Side-chain edits to a minibinder against the chaperone DnaJ

The site on the asterid chaperone protein DnaJ posed a problem of mixed chemistry: its helices presented aromatic rings amid acidic and basic side chains, so a binder had to cover nonpolar surface while accommodating charges of both signs. Every structure and every effect on binding described here was predicted by computation, and none was measured.

Target sequence: MGVDYYKILQVDRSAKDDDLKKAYRKLAMKWHPDKNPNNKKEAEAKFKQISEAYDVLSDPQRGRFMISSARKV

Starting binder, 72 residues: GGGDDDEERAARRALLEDFRREAAELSPNRALVDIVAEVLEEEAVRSLESLARLADKFLAVLRERARRRAAQ

Folding the sequences together gives this model.
């Protein structure tokens, strides 16, 4: 079990595409630079984490268990 | 209304168009590019400076992911 992208987006493992979009948008707005002027490094790290999670979970090319983190052999 | 509104609208449109073009070159994941653009469009209602800063953050993320794909 590699990185838990569902946990990063704060959604259940049964989350569907619409759930993933809503979660991403919510988190992106939360970590917006205007809302986090005193913790820019943390906001950048969050954008990195949520964007990676969405990239993996939403990509039809990777939609199955191409949790390619496992490919790091 | 006047010239200021037109200039501001043009700046937002240009920034979003530049973002979509550059993001599409960096990421094959259309869903990711689209949702980030939607977030940027919502932010454009608030501030041009904030929009530019946020777009730069997203492009940096996409660049890093592209580098990881190339580094297999």
């Amino acid at each position: 079990m590699g990185v838990d992208y569902y946990k990063i987006l704060q959604v259940d493992r049964s989350a569907k595409d619409d759930d993933l979009k809503k979660a991403y948008r919510k988190l992106a707005m939360k970590w917006h630079p205007d809302k986090n002027p005193n913790n820019k490094k943390e906001a950048e790290a969050k954008f990195k984490q949520i964007s990676e999670a969405y990239d993996v979970l939403s990509d039809p090319q990777r939609g199955r268990f191409m949790i390619s983190s496992a490919r790091k052999v | 209304g006047g010239g200021d509104d037109d200039e501001e609208r043009a700046a937002r449109r240009a920034l979003l168009e530049d973002f979509r073009r550059e993001a599409a070159e960096l990421s094959p994941n259309r869903a990711l590019v689209d949702i980030v653009a939607e977030v940027l469009e919502e932010e454009a209602v608030r501030s041009l400076e904030s929009l530019a800063r946020l777009a730069d953050k997203f492009l940096a993320v996409l660049r890093e992911r592209a580098r990881r794909r190339a580094a297999q």

The binder met the target mainly through its second and third helices. Each round edited the incumbent, the best binder so far, and was judged against it. Edits were carried forward only where stated.

Round 1 put serine in place of Ala31 and alanine in place of Ile35, both in the second helix. Predicted binding was essentially unchanged. Ser31 settled against the target's Tyr54, while Ala35 lost the target's Arg25 but still reached its Lys21, Tyr24 and Tyr54. The bulk of isoleucine seemed dispensable in this pairing.

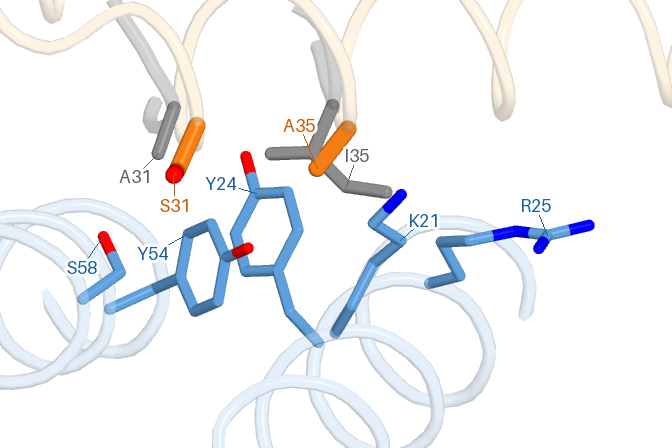
Serine in place of Ala31 and alanine in place of Ile35, with old side chains gray, new ones orange, and target Lys21, Tyr24, Arg25, Tyr54 and Ser58 blue. These views use one predicted model apiece and draw its polar contacts as dashes; the text goes by what most predictions agree on, which may be fewer bonds.

Round 2 introduced tyrosine in place of both Glu38 and Arg65, and the modelled interaction got weaker. Tyr38 lay against the target's Arg25 without the former salt bridge. In the third helix, Tyr65 traded salt bridges to the target's Glu52 and Asp55 for a hydrogen bond to the latter. Lost charge pairing was a plausible cause, although binder Arg68 and Arg69 took up those acids.

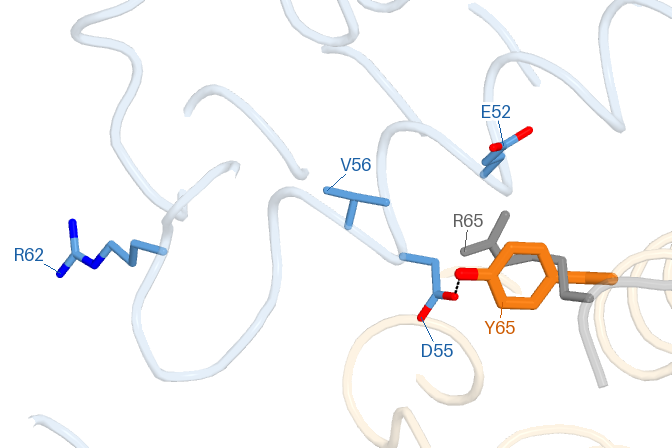
Tyrosine in place of Arg65, near target Glu52, Asp55 and Arg62.

With alanine in place of Val61, round 3 left predicted binding about level. The smaller third-helix residue kept the target's Lys48 but lost its Phe47, and salt bridges from binder Glu64 and Arg65 lapsed. Binder Phe58 gained contact with the target's Tyr24 and Ala28, perhaps compensating.

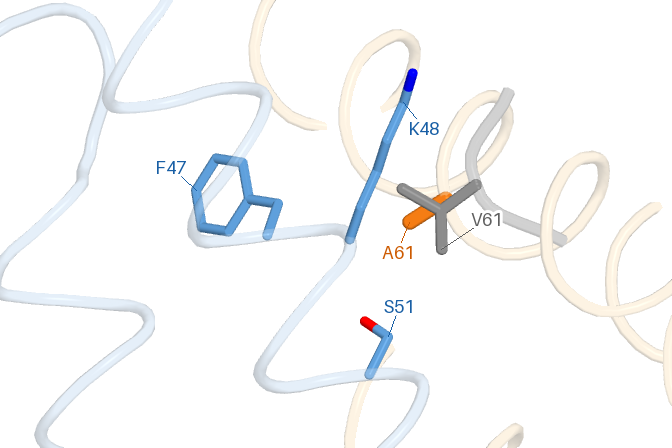
Alanine in place of Val61, near target Phe47, Lys48 and Ser51.

Round 4 tried lysine in place of Ala31, and the modelled interaction held steady. Where alanine had only grazed the target, lysine formed a salt bridge with its Asp17 and a hydrogen bond to its Ser58 backbone. These brought no evident advantage, possibly because exposed polar contacts compete with water.

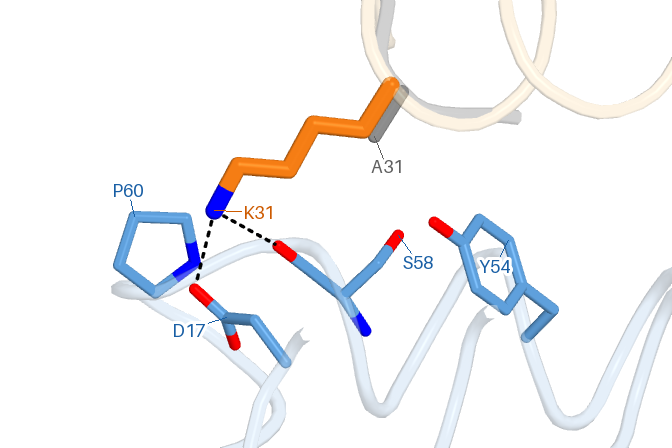
Lysine in place of Ala31, near target Asp17, Tyr54 and Ser58.

Round 5 combined lysine in place of Ala31, isoleucine in place of Val39, methionine in place of Lys57 and serine in place of Ala60. Predicted binding improved, and all four edits entered the incumbent. Lys31 again paired with the target's Asp17, and Ile39 kept the target's Tyr24 and Arg25 but lost its Ala28. Lys57 had touched only the target's Phe47, whereas Met57 also covered its Pro33 and Glu44; Ser60 made scant contact. A flexible, uncharged methionine may have suited the proline and aromatic rings, but its contribution was not isolated.

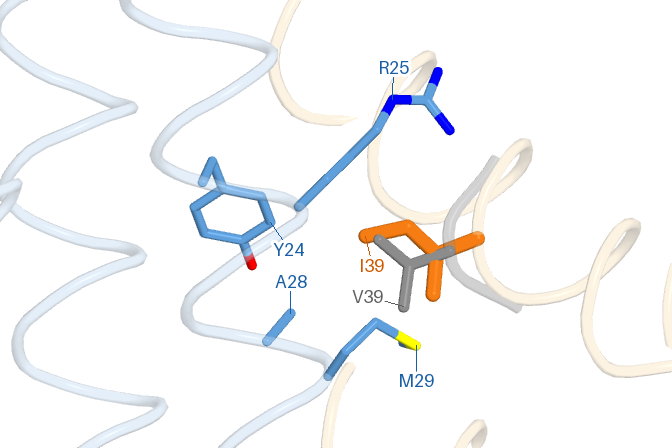
Isoleucine in place of Val39, near target Tyr24, Arg25 and Ala28.

Aspartate in place of Glu43, in round 6, made no appreciable difference to predicted binding. The second-helix glutamate had rested on the target's Met29 and His32. The shorter acid left the methionine and hydrogen-bonded to the histidine, apparently an even exchange.

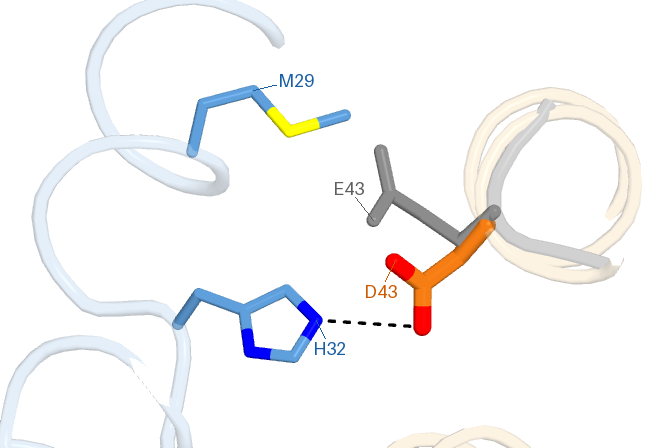
Aspartate in place of Glu43, near target Met29 and His32.

Round 7 put glutamate in place of Ala14 and aspartate in place of Glu42. The modelled interaction was about as strong as before. Position 14, in the first helix, made no lasting contact either way, and Asp42 preserved the salt bridge to the target's Arg25, which seemed to accept either acid.

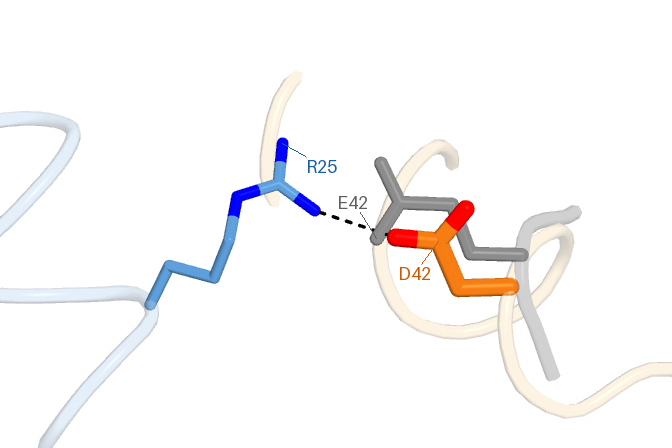
Aspartate in place of Glu42, beside target Arg25.

In round 8, asparagine in place of Ser50 and histidine in place of Arg65 reduced predicted binding. Asn50 retained a hydrogen bond to the target's Asp34. His65 hydrogen-bonded to the target's Asp55 but lacked arginine's salt bridges to that residue and to target Glu52. Short and mostly neutral, histidine probably matched this acidic patch poorly, though the two edits were not separated.

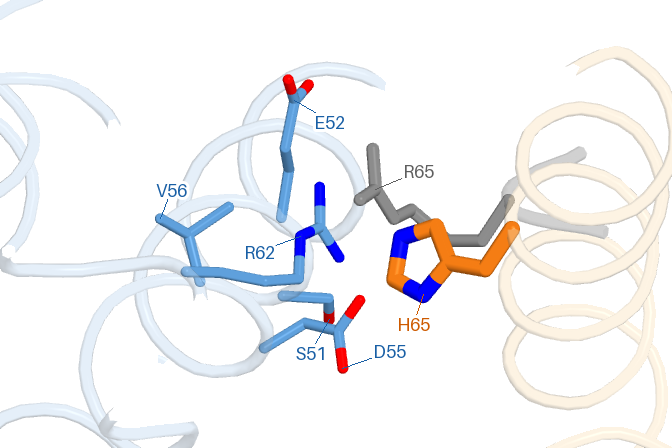
Histidine in place of Arg65, near target Ser51, Glu52 and Asp55.

Round 9 joined aspartate in place of Glu42 with alanine in place of Val61. The modelled interaction got stronger, and both edits were carried forward. Asp42 still paired with the target's Arg25, and Ala61 this time kept both target Phe47 and Lys48. As in round 3, binder Phe58 gained the target's Tyr24 and Ala28, while salt bridges to its Lys48 and Glu52 were lost. Alanine may have let the helix sit closer. Neither edit had helped earlier, so the gain appeared to depend on context.

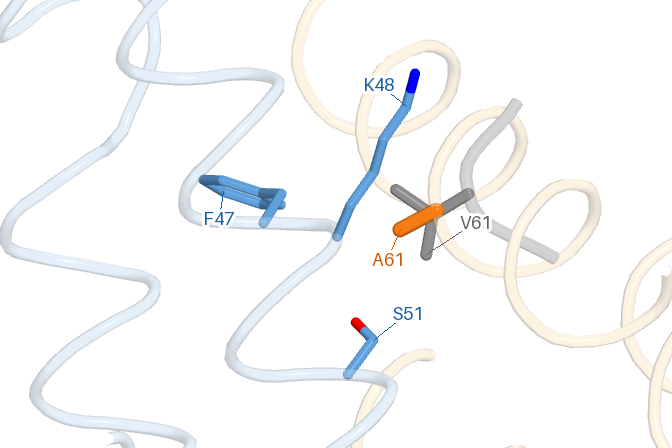
Alanine in place of Val61, beside target Phe47 and Lys48.

Round 10 brought glutamate in place of Asp42, glutamine in place of Arg46, alanine in place of Phe58 and glutamate in place of Arg69. Predicted binding was reduced. Ala58 touched the target's Phe47 but no longer its Tyr24 or Ala28. Gln46, in the binder's loop, gave up a salt bridge to target Asp34. Glu69 paired with target Arg62 but set a negative charge beside its former partner, target Asp55. Either the missing ring or the altered charges could have been responsible.

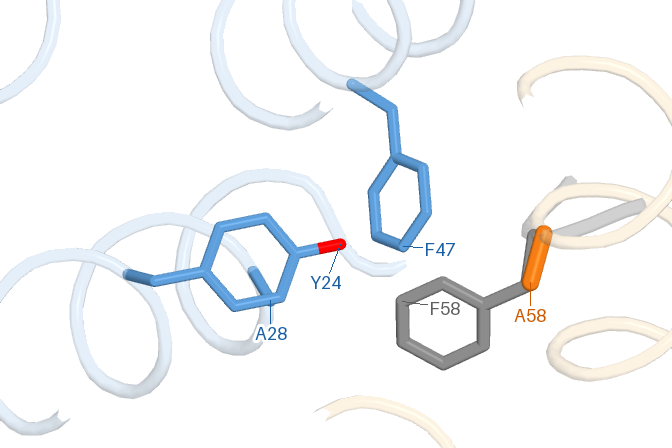
Alanine in place of Phe58, near target Tyr24, Ala28 and Phe47.

Round 11 returned to aspartate in place of Glu43, with predicted binding effectively unchanged. Contact with the target's Met29 gave way to a faint touch on its His32, suggesting that the length of this acid mattered little.

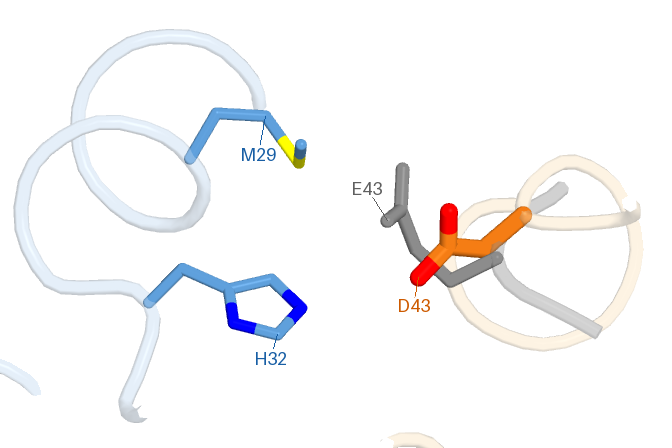
Aspartate in place of Glu43, beside target Met29 and His32.

Round 12 put tryptophan in place of Ile39, glutamine in place of Leu54, methionine in place of Arg68 and tyrosine in place of Arg69. The modelled interaction became much weaker. Trp39 left the target's Tyr24 and Arg25 for its Ala28, Met29 and His32. Polar Gln54 hydrogen-bonded to that histidine but lost target Phe47, and replacing the arginines removed their salt bridges to target Glu52 and Asp55. Poorer aromatic coverage and lost charge pairing may both have counted.

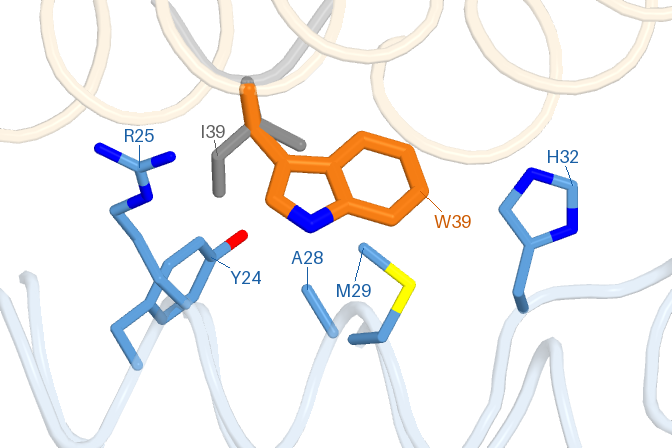
Tryptophan in place of Ile39, near target Tyr24, Arg25, Met29 and His32.

In round 13, lysine in place of Arg12 improved predicted binding, and this design became the incumbent. Neither side chain at this first-helix position made lasting contact with the target, so the contacts did not explain the gain.

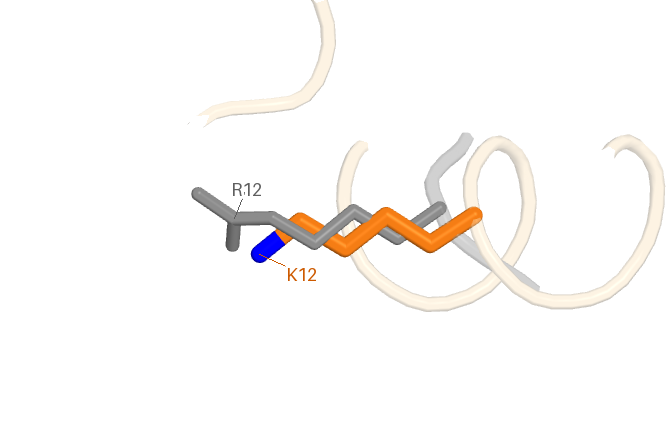
Lysine in place of Arg12, with no target residue near enough to draw.

Round 14 used valine in place of Lys31, isoleucine in place of Glu38, serine in place of Arg65 and tyrosine in place of Arg68. Predicted binding was greatly reduced. These positions lost their salt bridges to the target's Asp17, Arg25, Asp55 and Glu52, respectively. Val31 lay against target Tyr54, Ser58 and Pro60, and Ser65 hydrogen-bonded to target Asp55, but neutral contacts apparently could not replace so much charge pairing.

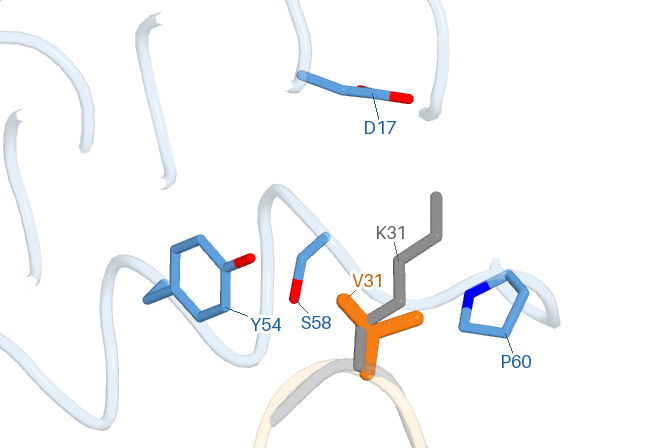
Valine in place of Lys31, near target Asp17, Tyr54, Ser58 and Pro60.

Round 15 tested aspartate in place of Val36, and the modelled interaction stayed much the same. Nonpolar contact with the target's Tyr24 became a hydrogen bond. Tyrosine offers both a ring and a hydroxyl, which may explain why it accepted either partner.

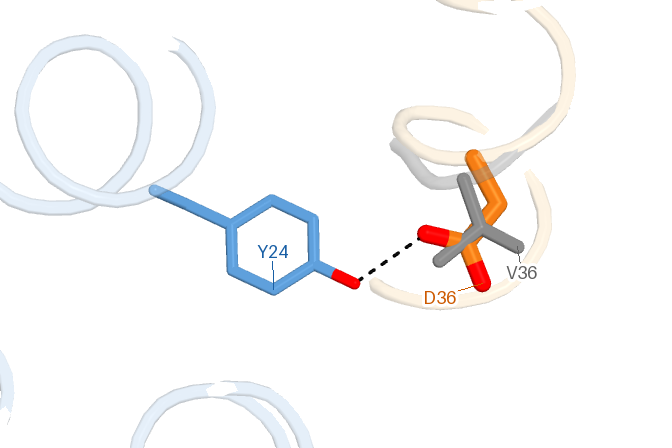
Aspartate in place of Val36, beside target Tyr24.

Proline in place of Gly1 left predicted binding about where it was in round 16. The binder's amino terminus did not engage the target steadily with either residue.

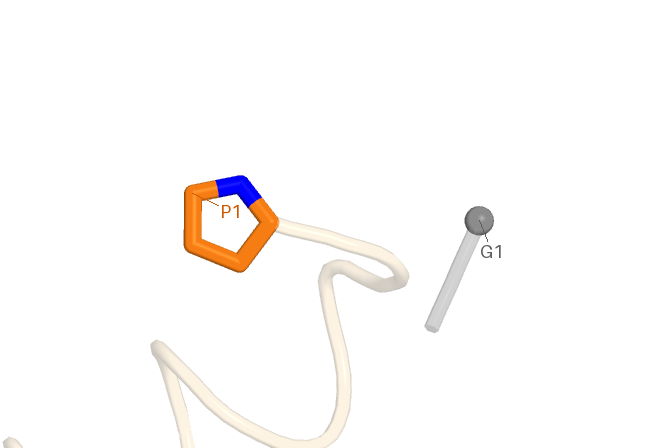
Proline in place of Gly1, with the old binder overlaid on the new pose and no target residue near enough to draw.

Round 17 combined leucine in place of Val36, valine in place of Glu43, phenylalanine in place of Arg46 and arginine in place of Leu54. The modelled interaction weakened sharply. Leu36 added contact with the target's Phe47, but Arg54 lost that ring, and Val43 and Phe46 made no lasting contact. The target's Asp34 lost both its salt bridge to binder Arg46 and its hydrogen bond to binder Ser50, suggesting that this end of the interface had loosened.

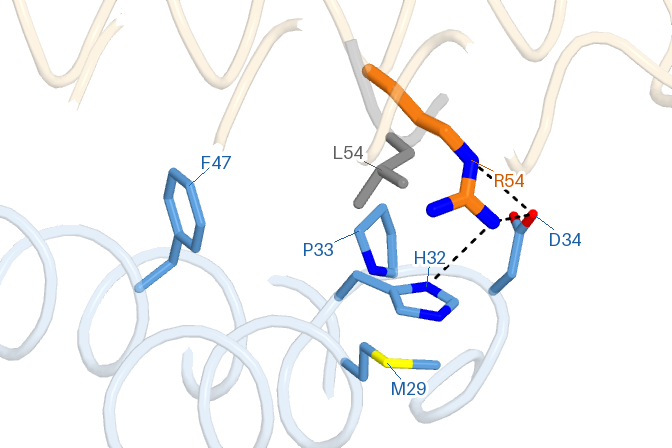
Arginine in place of Leu54, near target His32, Pro33, Asp34 and Phe47.

Round 18 put phenylalanine in place of both Val36 and Leu54, asparagine in place of Glu38 and valine in place of Ser50. A large reduction in predicted binding followed. Phe36 shifted from the target's Tyr24 to its Phe47, and Phe54 added target Pro33 to leucine's contacts, while binder Phe58 lost target Tyr24. Asn38 forfeited the salt bridge to target Arg25, and Val50 the hydrogen bond to target Asp34. Crowding by the new rings may have compounded these polar losses.

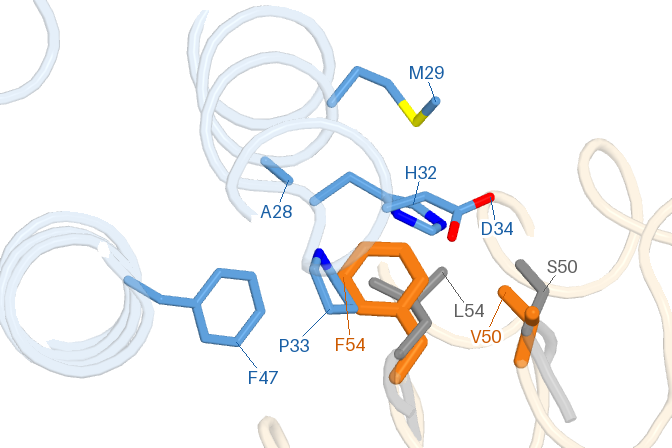
Phenylalanine in place of Leu54 and valine in place of Ser50, near target His32, Pro33, Asp34 and Phe47.

The best design overall was the incumbent from round 13, with predicted binding greatly improved over the start. It carried Lys12, Lys31, Ile39, Asp42, Met57, Ser60 and Ala61.

Final binder: GGGDDDEERAAKRALLEDFRREAAELSPNRKLVDIVAEILEDEAVRSLESLARLADMFLSALRERARRRAAQ

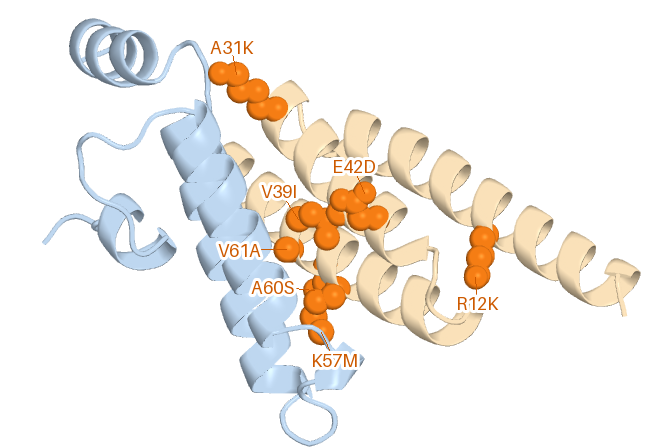
The final complex, with the target pale blue, the binder pale orange and side chains that differ from the start as orange spheres.

The predictions favored a nonpolar center bordered by complementary charges. In the center, binder Leu32, Ile35 and Ile39 covered the target's Tyr54 and Tyr24, while binder Leu54, Met57, Phe58 and a small Ala61 surrounded its Phe47. At the border, the favored pattern was acids at binder positions 38 and 42 for target Arg25, arginines at 65, 68 and 69 for target Glu52 and Asp55, and Arg46, Ser50 and Arg53 for target Asp34. Binder Asn29 and Lys31 supplied further polar contacts near target Ser58.

Binder positions 31, 35, 36 and 43 tolerated some variation. The predictions disfavored designs that removed the charge of Glu38 or Arg65, stripped the ring from Phe58, or put a polar, charged or aromatic residue in place of Leu54. Each of those edits came with others, so the safest inference was to preserve the central packing and the surrounding charge pairs together.